Scientist: How does a small helical protein grip a site where greasy strands lie beside loops full of charges and exposed backbone? The target is protein-L-isoaspartate carboxylmethyltransferase from Actinomycetes, and the design is a 94-residue minibinder.

Target: MPYRDRTTVERWVNEYIESHSADSLGVAVLDKNFEAGPNSGIVVVTLRSASTITFLHPEIRQGLPNWVVTFEGRNETLDLDDAALRQLAEDLTSLAELRSFLQQKTDAVVLTHGPRG

Starting design: SNFLKLAEEALRKLEGMESSSEIIKVLEELAEKIAKEIKRIKSKKERDRMKQAHQILEAKVDILKKNQAAGRYKITSNEAMLFIRFLLRFMSRD

The predicted pose of the binder on its target:
Amino acid sequence: MPYRDRTTVERWVNEYIESHSADSLGVAVLDKNFEAGPNSGIVVVTLRSASTITFLHPEIRQGLPNWVVTFEGRNETLDLDDAALRQLAEDLTSLAELRSFLQQKTDAVVLTHGPRG
Amino acid sequence: SNFLKLAEEALRKLEGMESSSEIIKVLEELAEKIAKEIKRIKSKKERDRMKQAHQILEAKVDILKKNQAAGRYKITSNEAMLFIRFLLRFMSRD
Repeated sequence: MPYRDRTTVERWVNEYIESHSADSLGVAVLDKNFEAGPNSGIVVVTLRSASTITFLHPEIRQGLPNWVVTFEGRNETLDLDDAALRQLAEDLTSLAELRSFLQQKTDAVVLTHGPRG
Repeated sequence: SNFLKLAEEALRKLEGMESSSEIIKVLEELAEKIAKEIKRIKSKKERDRMKQAHQILEAKVDILKKNQAAGRYKITSNEAMLFIRFLLRFMSRD
């Protein structure tokens, strides 16, 4: 499972950051379950104008890994002025692009390795 | 674990805290203590996990400082405590 483990996901994230230069999206990779093997990486994203806990992780859907973004619930309302709202929109766009990039990398690896398990 | 002890200390300091600048200082102090603890961890696996938590915390602190300088978003103690509890969940996750 090396191509979807923490080290692999870190490599993909670093490649994304280098390719998209100067983006301020705070990104770090954690082991979700470092004893479990495949699909164990979790990508934590720090939004600039909200403290909402945000991360990406692969879920298995119909036997294939699908990267999903999770926004965890909040206990408090979030009030944003114009500048903060625009900043959030930029971060969400970057987040969607990161998700798509990770999905493309994952799909390429799955296709290359075939259905071996 | 040592991360648990550091996190609980920060949570106690944050309870009821109203100043966003003081809240940021608590988070900075936590990041600093984590960095020191990383040097003491012998297991590479545990050390790498602590480095990951440190990276996330440092990114959060950097953003909070930029927001404070811009007068935009002010973190509350509840939000800071939720963030620390999130890190605890991943550091202690099965």

Colleague: It has to cover nonpolar surface while replacing the water it strips from polar groups. Every structure and binding effect we discuss is predicted by computation, not measured.

Scientist: What does N67L/R89V do to the binder?

Colleague: It ranks far worse, so the starting design stays. Originally N67, in helix 3, hydrogen-bonds to the backbone of target R48, and R89, in helix 4, forms a salt bridge with target E72. Nonpolar side chains can do neither. The variant has no reliable pose, and the blame can't be divided.

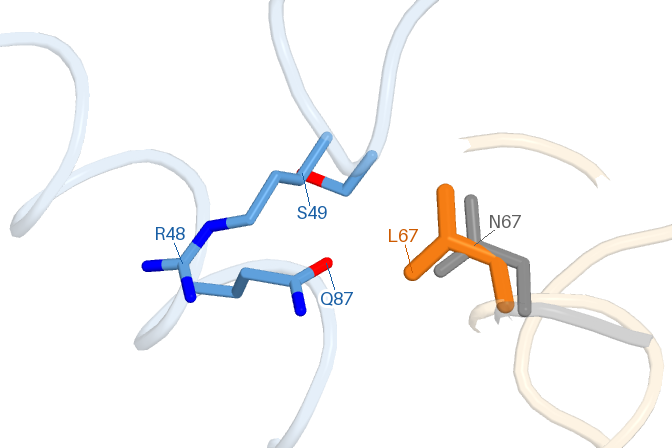
N67L laid onto the earlier pose near target R48, S49 and Q87, with the old side chain gray, the new one orange and target residues blue. Here and below, any dashes link polar atoms that lie close in one sampled model; some don't hold up in repeat predictions, and the text doesn't count them.

Scientist: And A59N?

Colleague: Computed binding goes up, making this the best design so far. The helix 3 alanine only grazes target T46, while asparagine also brushes G26 and V27, and binder Q55 now rests against target A28. These light contacts don't fully explain the gain.

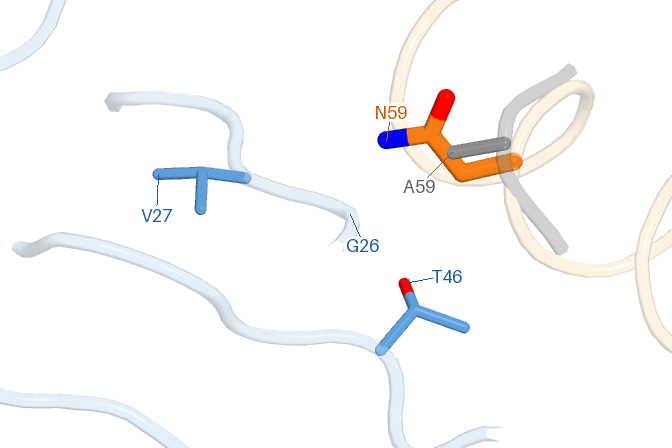
A59N with target G26, V27 and T46.

Scientist: How does Y73F/F90T compare?

Colleague: It is predicted to be tolerated, without gain, and isn't kept. Losing its hydroxyl, binder loop residue 73 stops hydrogen-bonding to target S51 and lies against S49 and A50. At 90, in helix 4, threonine keeps target L30 but loses K32 and I42. Neither original side chain seems essential.

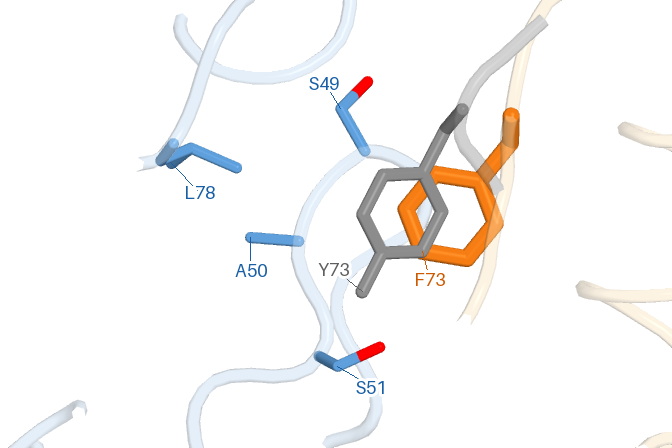
Y73F with target S49, A50, S51 and L78.

Scientist: What about K45Y/E79Y/D94H?

Colleague: That is predicted to be severely damaging, with no credible pose, and is dropped. Binder K45 only skims target F34, and D94 has no lasting contact. E79, in helix 4, sits against target S51 and pairs with R74, which makes its loss the likeliest cause, though this variant can't isolate it.

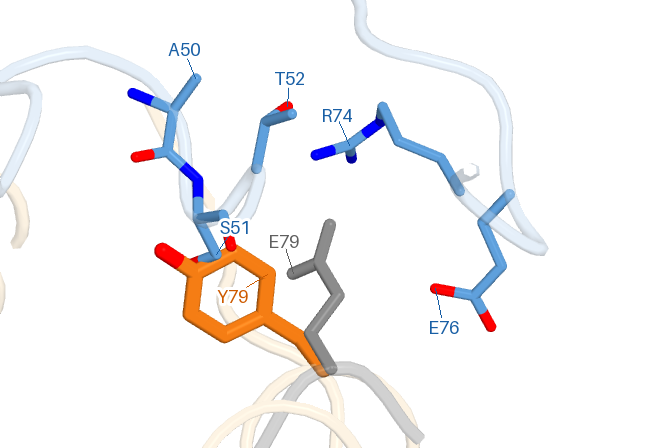
E79Y laid onto the earlier pose near target A50, S51, T52, R74 and E76.

Scientist: And E79V/L82I/F83M?

Colleague: Computed binding falls sharply, and this is discarded too. Binder L82 and F83 have only glancing contact with target I53, whereas valine at 79 removes the charge facing target R74. With the pose uncertain, the new contacts can't be read.

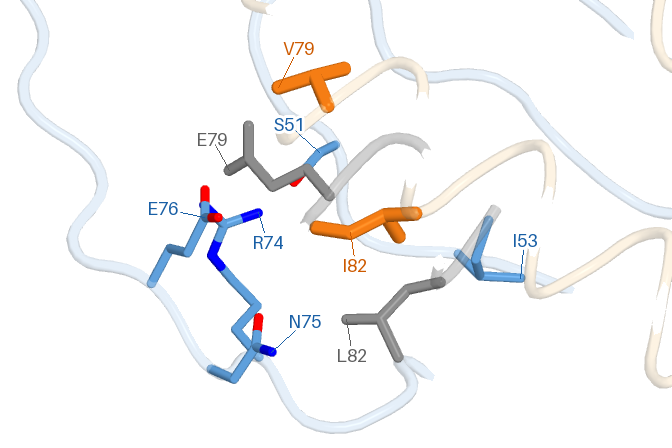
E79V/L82I with target S51, I53, R74, N75 and E76.

Scientist: What does E79H do alone?

Colleague: It ranks far worse and yields no dependable pose, so E79 stays. Histidine is polar but carries no negative charge. I infer that the acid's pairing with target R74 anchors the binder, despite the like charge of target E76 nearby.

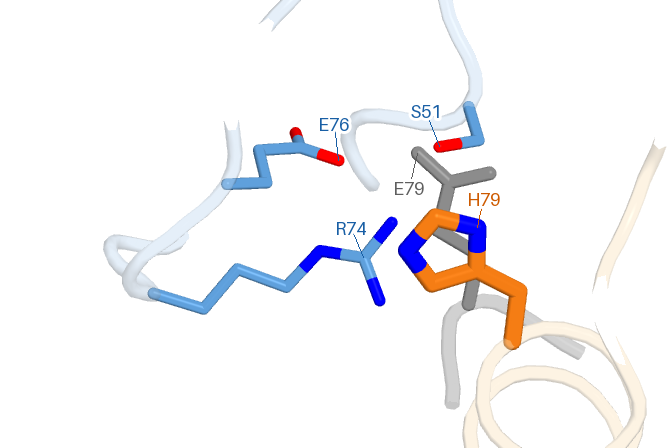
E79H with target S51, R74 and E76.

Scientist: How does K60G fare?

Colleague: It is computed to be unfavorable and is set aside. From helix 3, lysine hydrogen-bonds to target S51 and the A50 backbone; glycine merely approaches T46. Binder N78 also loses its bond to target E76, and E79 its packing on S51, although Y73 gains a bond to target R74. Lost reach and a floppier helix could both contribute.

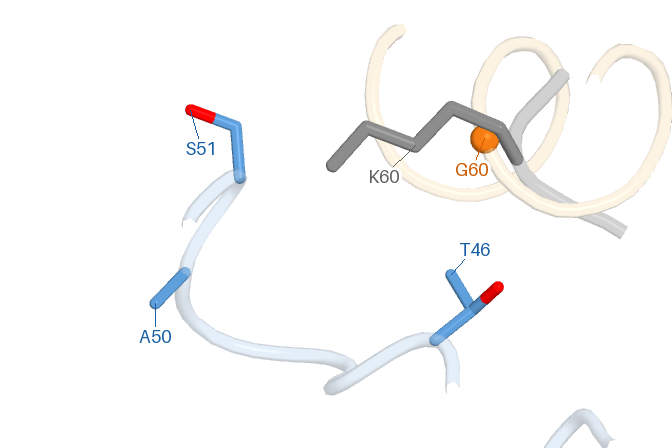
K60G with target T46, A50 and S51.

Scientist: And I63V?

Colleague: It is predicted to boost binding and becomes the best design so far. Either side chain at this helix 3 position lies against target T46 and R48. The smaller one may fit more comfortably, but the contacts show no reason.

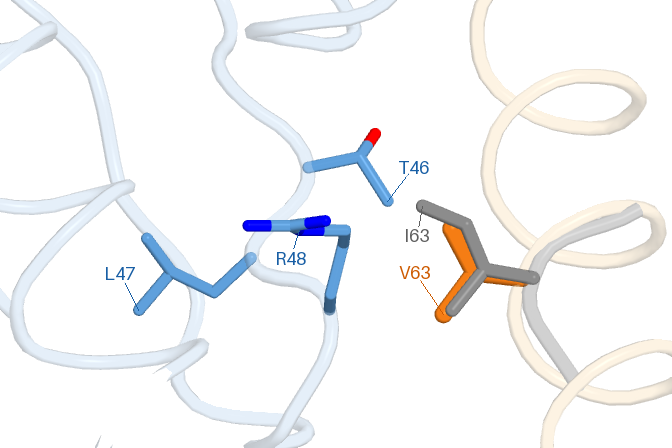
I63V with target T46, L47 and R48.

Scientist: What happens with R89M?

Colleague: Computed binding goes down, so arginine stays. Methionine gives up the salt bridge to target E72 and only brushes F34, against which binder F90 now settles. The charge seems worth more than that packing, consistent with the earlier variant containing R89V.

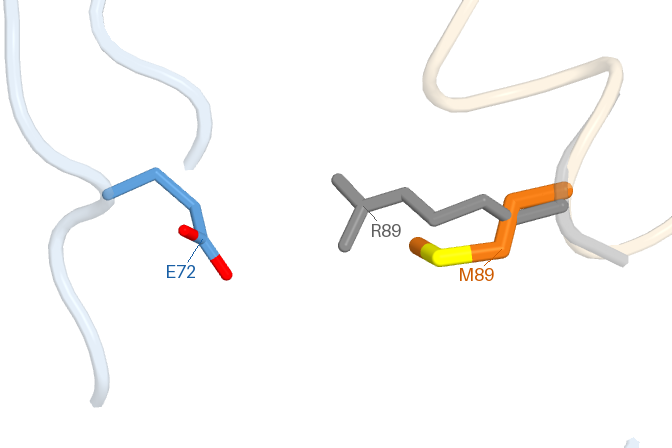
R89M with target E72.

Scientist: And K60R/L82R?

Colleague: The pair ranks better, and both substitutions carry forward. R60 trades lysine's hydrogen bond to target S51 for bonds to the L47 and A50 backbone. In helix 4, where leucine hardly reaches target I53, R82 lies against I53 and R74 and forms a salt bridge with E76. Binder T76 loses its hold on that glutamate. Arginine's reach plausibly suits these loops, but neither substitution can claim the gain alone.

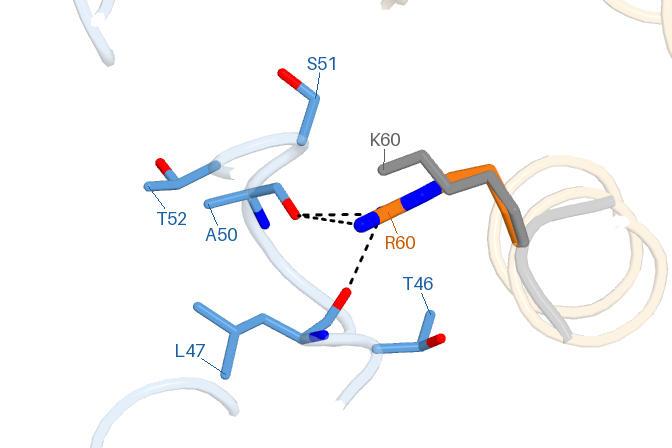
K60R with target T46, L47, A50, S51 and T52.

Scientist: What of R49Q/Q55K/F90L?

Colleague: It is predicted to be advantageous and is now the best design so far. In helix 3, R49 only skims target K32 and F34, whereas Q49 nestles against L30 and F34 and hydrogen-bonds to the D31 backbone. K55 keeps target A28 and adds a bond to the V27 backbone, while L90 retains just L30. Binder Q52 shifts its backbone bond from target D31 to V29. Better pairing with exposed backbone may explain the joint gain.

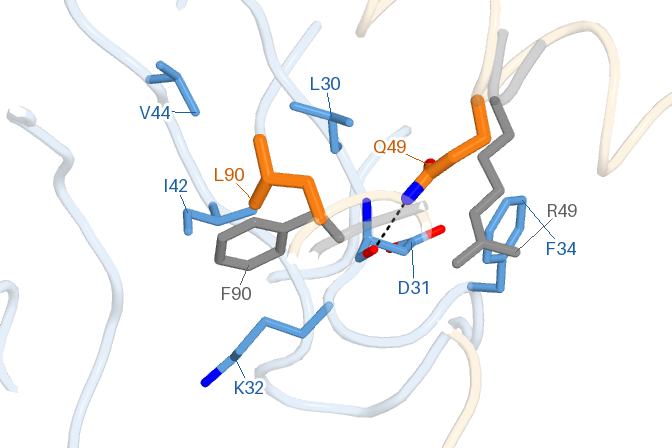
R49Q/F90L with target L30, D31, K32, F34, I42 and V44.

Scientist: How about Q52G/A53V/I56V?

Colleague: This is computed to be favorable, and all three are kept. Within helix 3, G52 gives up glutamine's bond to target V29, residue 53 still just grazes L30, and V56 keeps V44 but loses A28 and L30. Binder N59 replaces K55 in bonding to the target V27 backbone, and binder D48 meets target R6, though K44 also nears that like charge. Perhaps less bulk lets the helix reseat.

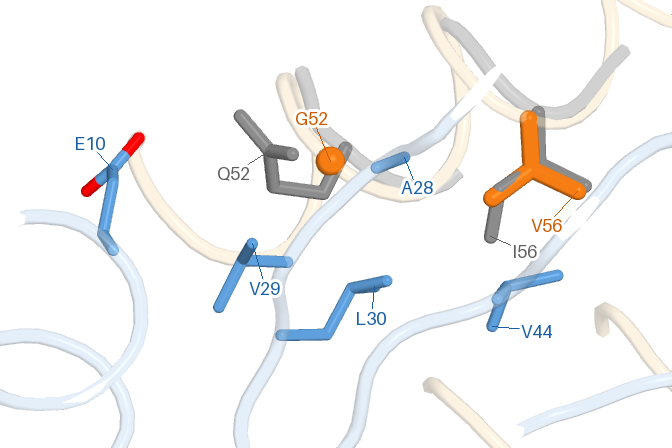
Q52G/I56V with target E10, A28, V29, L30 and V44.

Scientist: And R82H?

Colleague: It ranks about the same, so R82 remains. Histidine still covers target I53 but loses the salt bridge to E76, which binder T76 now hydrogen-bonds instead. That bridge appears replaceable.

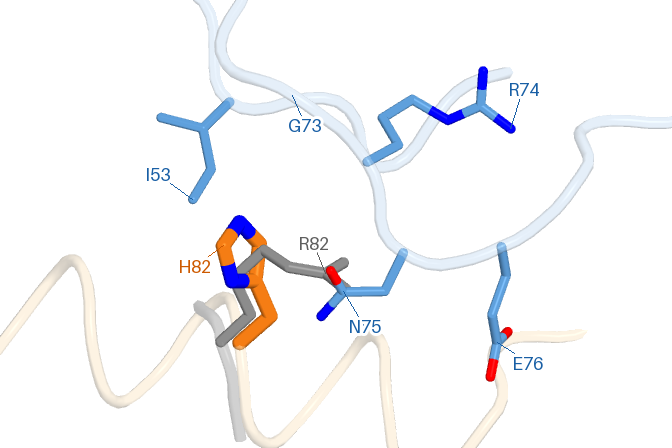
R82H with target I53, G73, R74, N75 and E76.

Scientist: What does Y73G do?

Colleague: Computed binding hardly moves, and the substitution isn't adopted. Tyrosine's hydrogen bonds to target S51 vanish, and glycine makes no lasting contact. As with phenylalanine, the loop seems to manage without them.

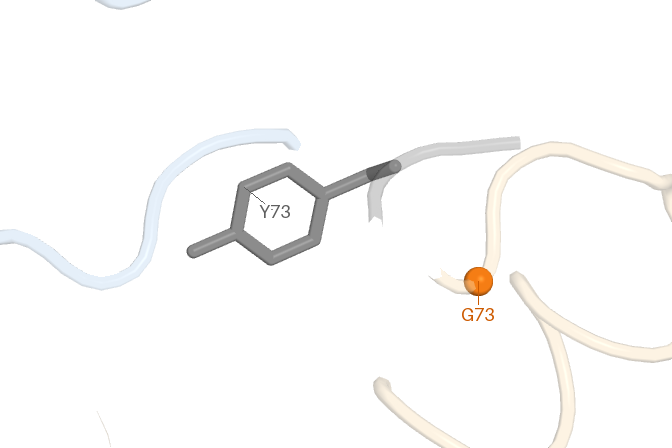
Y73G, with the old binder laid onto the new pose and no target residue near enough to draw.

Scientist: And Q49A/G52F/T76H?

Colleague: It is predicted to diminish binding greatly and is rejected. A49 loses glutamine's contacts with target L30, D31 and F34. F52 presses on target A28, V29, L30 and V44, and loop residue H76 on target E76, yet binder E46 leaves target F34 and D48 leaves R6. The ring may wedge helix 3 away, though losing Q49 could matter as much.

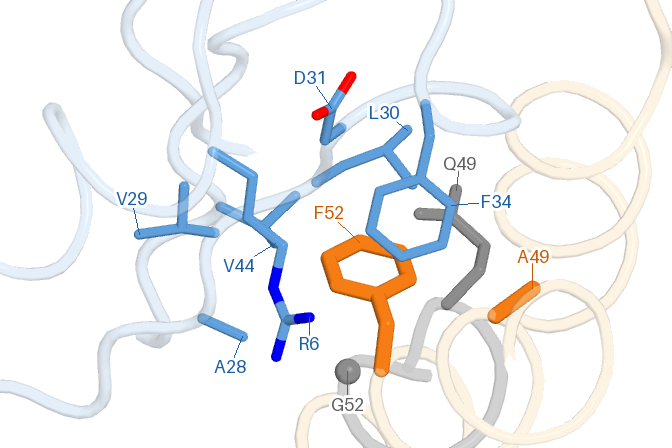
Q49A/G52F with target R6, A28, V29, L30, D31, F34 and V44.

Scientist: How does D48A/E79D/R93N rank?

Colleague: About level, so it isn't kept. A48 loses the salt bridge to target R6, and N93, near the binder's end, loosens contact with target F34. D79 preserves the hydrogen bond to target S51 and the salt bridge to R74. Beside tyrosine, valine and histidine, this suggests that charge matters more than length at 79.

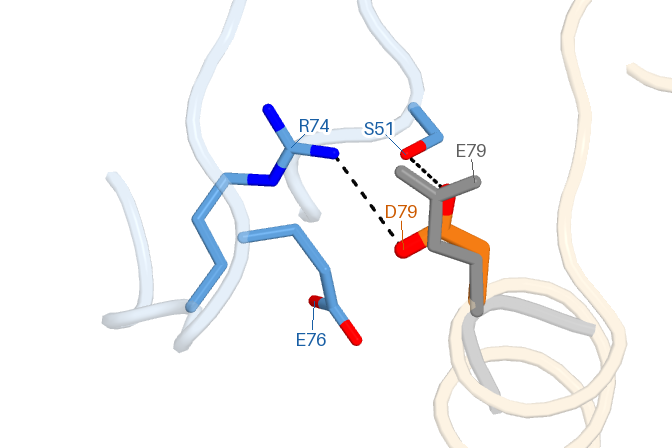
E79D with target S51, R74 and E76.

Scientist: And E46Q/R60K?

Colleague: It is predicted to be neutral, and the best design so far stands. Q46, in helix 3, touches target F34 just as glutamate does. K60 loses arginine's bonds to the target L47 and A50 backbone, making only light contact. Either long, basic residue seems to serve, unlike glycine.

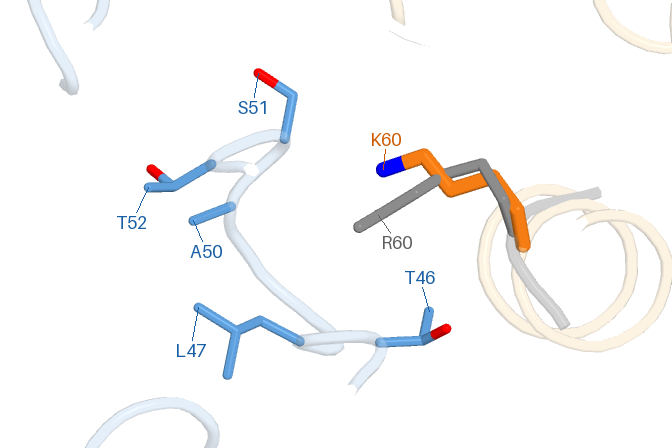
R60K with target T46, L47, A50, S51 and T52.

Scientist: What about D48V/V56T?

Colleague: Computed binding is essentially unchanged, and neither is retained. V48 touches target R6 without a salt bridge, again suggesting that bridge is dispensable. Threonine, shaped much like valine, still rests on target V44.

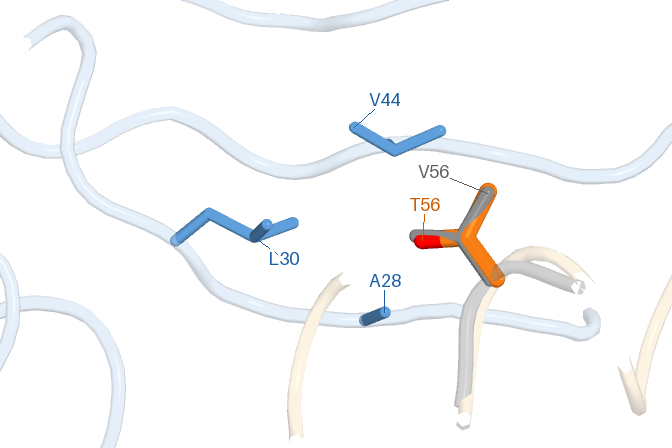
V56T with target A28, L30 and V44.

Scientist: And V56A/Y73I/R93K?

Colleague: This is predicted to be tolerated, with no advantage, and isn't adopted. A56 still reaches target V44, I73 trades the bonds to S51 for contact with S49, and K93 keeps F34. Binder V53 and L90 gain packing on target L30 and I42 respectively, perhaps compensating.

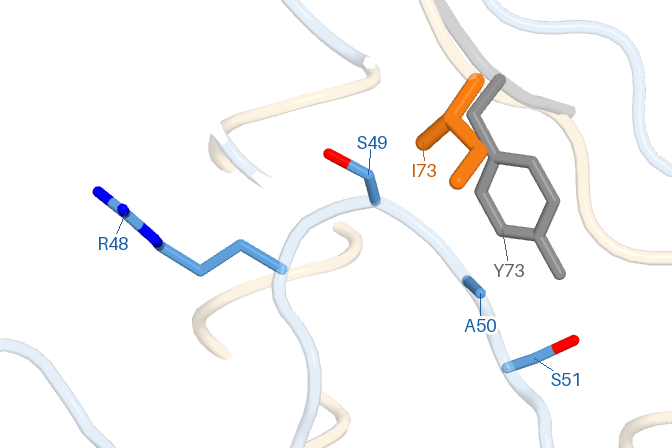
Y73I with target R48, S49, A50 and S51.

Scientist: Which design is best overall?

Colleague: The one reached with Q52G/A53V/I56V, which also carries A59N, I63V, K60R/L82R and R49Q/Q55K/F90L. It ranks far better than the start, and its interface is predicted with confidence.

Final design: SNFLKLAEEALRKLEGMESSSEIIKVLEELAEKIAKEIKRIKSKKERDQMKGVHKVLENRVDVLKKNQAAGRYKITSNEAMRFIRFLLRLMSRD

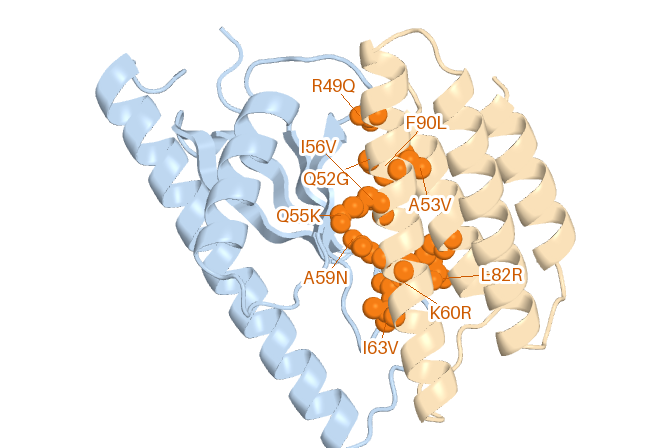
The final complex, with the target pale blue, the binder pale orange and side chains that differ from the start as orange spheres.

Scientist: So what does this target want from a binder?

Colleague: The predictions most clearly favor an acid at binder 79, facing target R74 and S51. They also favor arginine at 89 for target E72, and a long, basic residue at 60 for the loop around target A50. Amides at binder 49, 59 and 67 meet exposed target backbone, though only 59 is varied alone. Compact side chains suit 52, 56 and 63. Binder F86 covers target V44, I53 and F55, but is never varied.

Binder positions 48, 73, 82, 90 and 93 look forgiving. The predictions argue against removing the charge at 79 or 89, placing glycine at 60, or combining a bulky residue at 52 with the loss of Q49.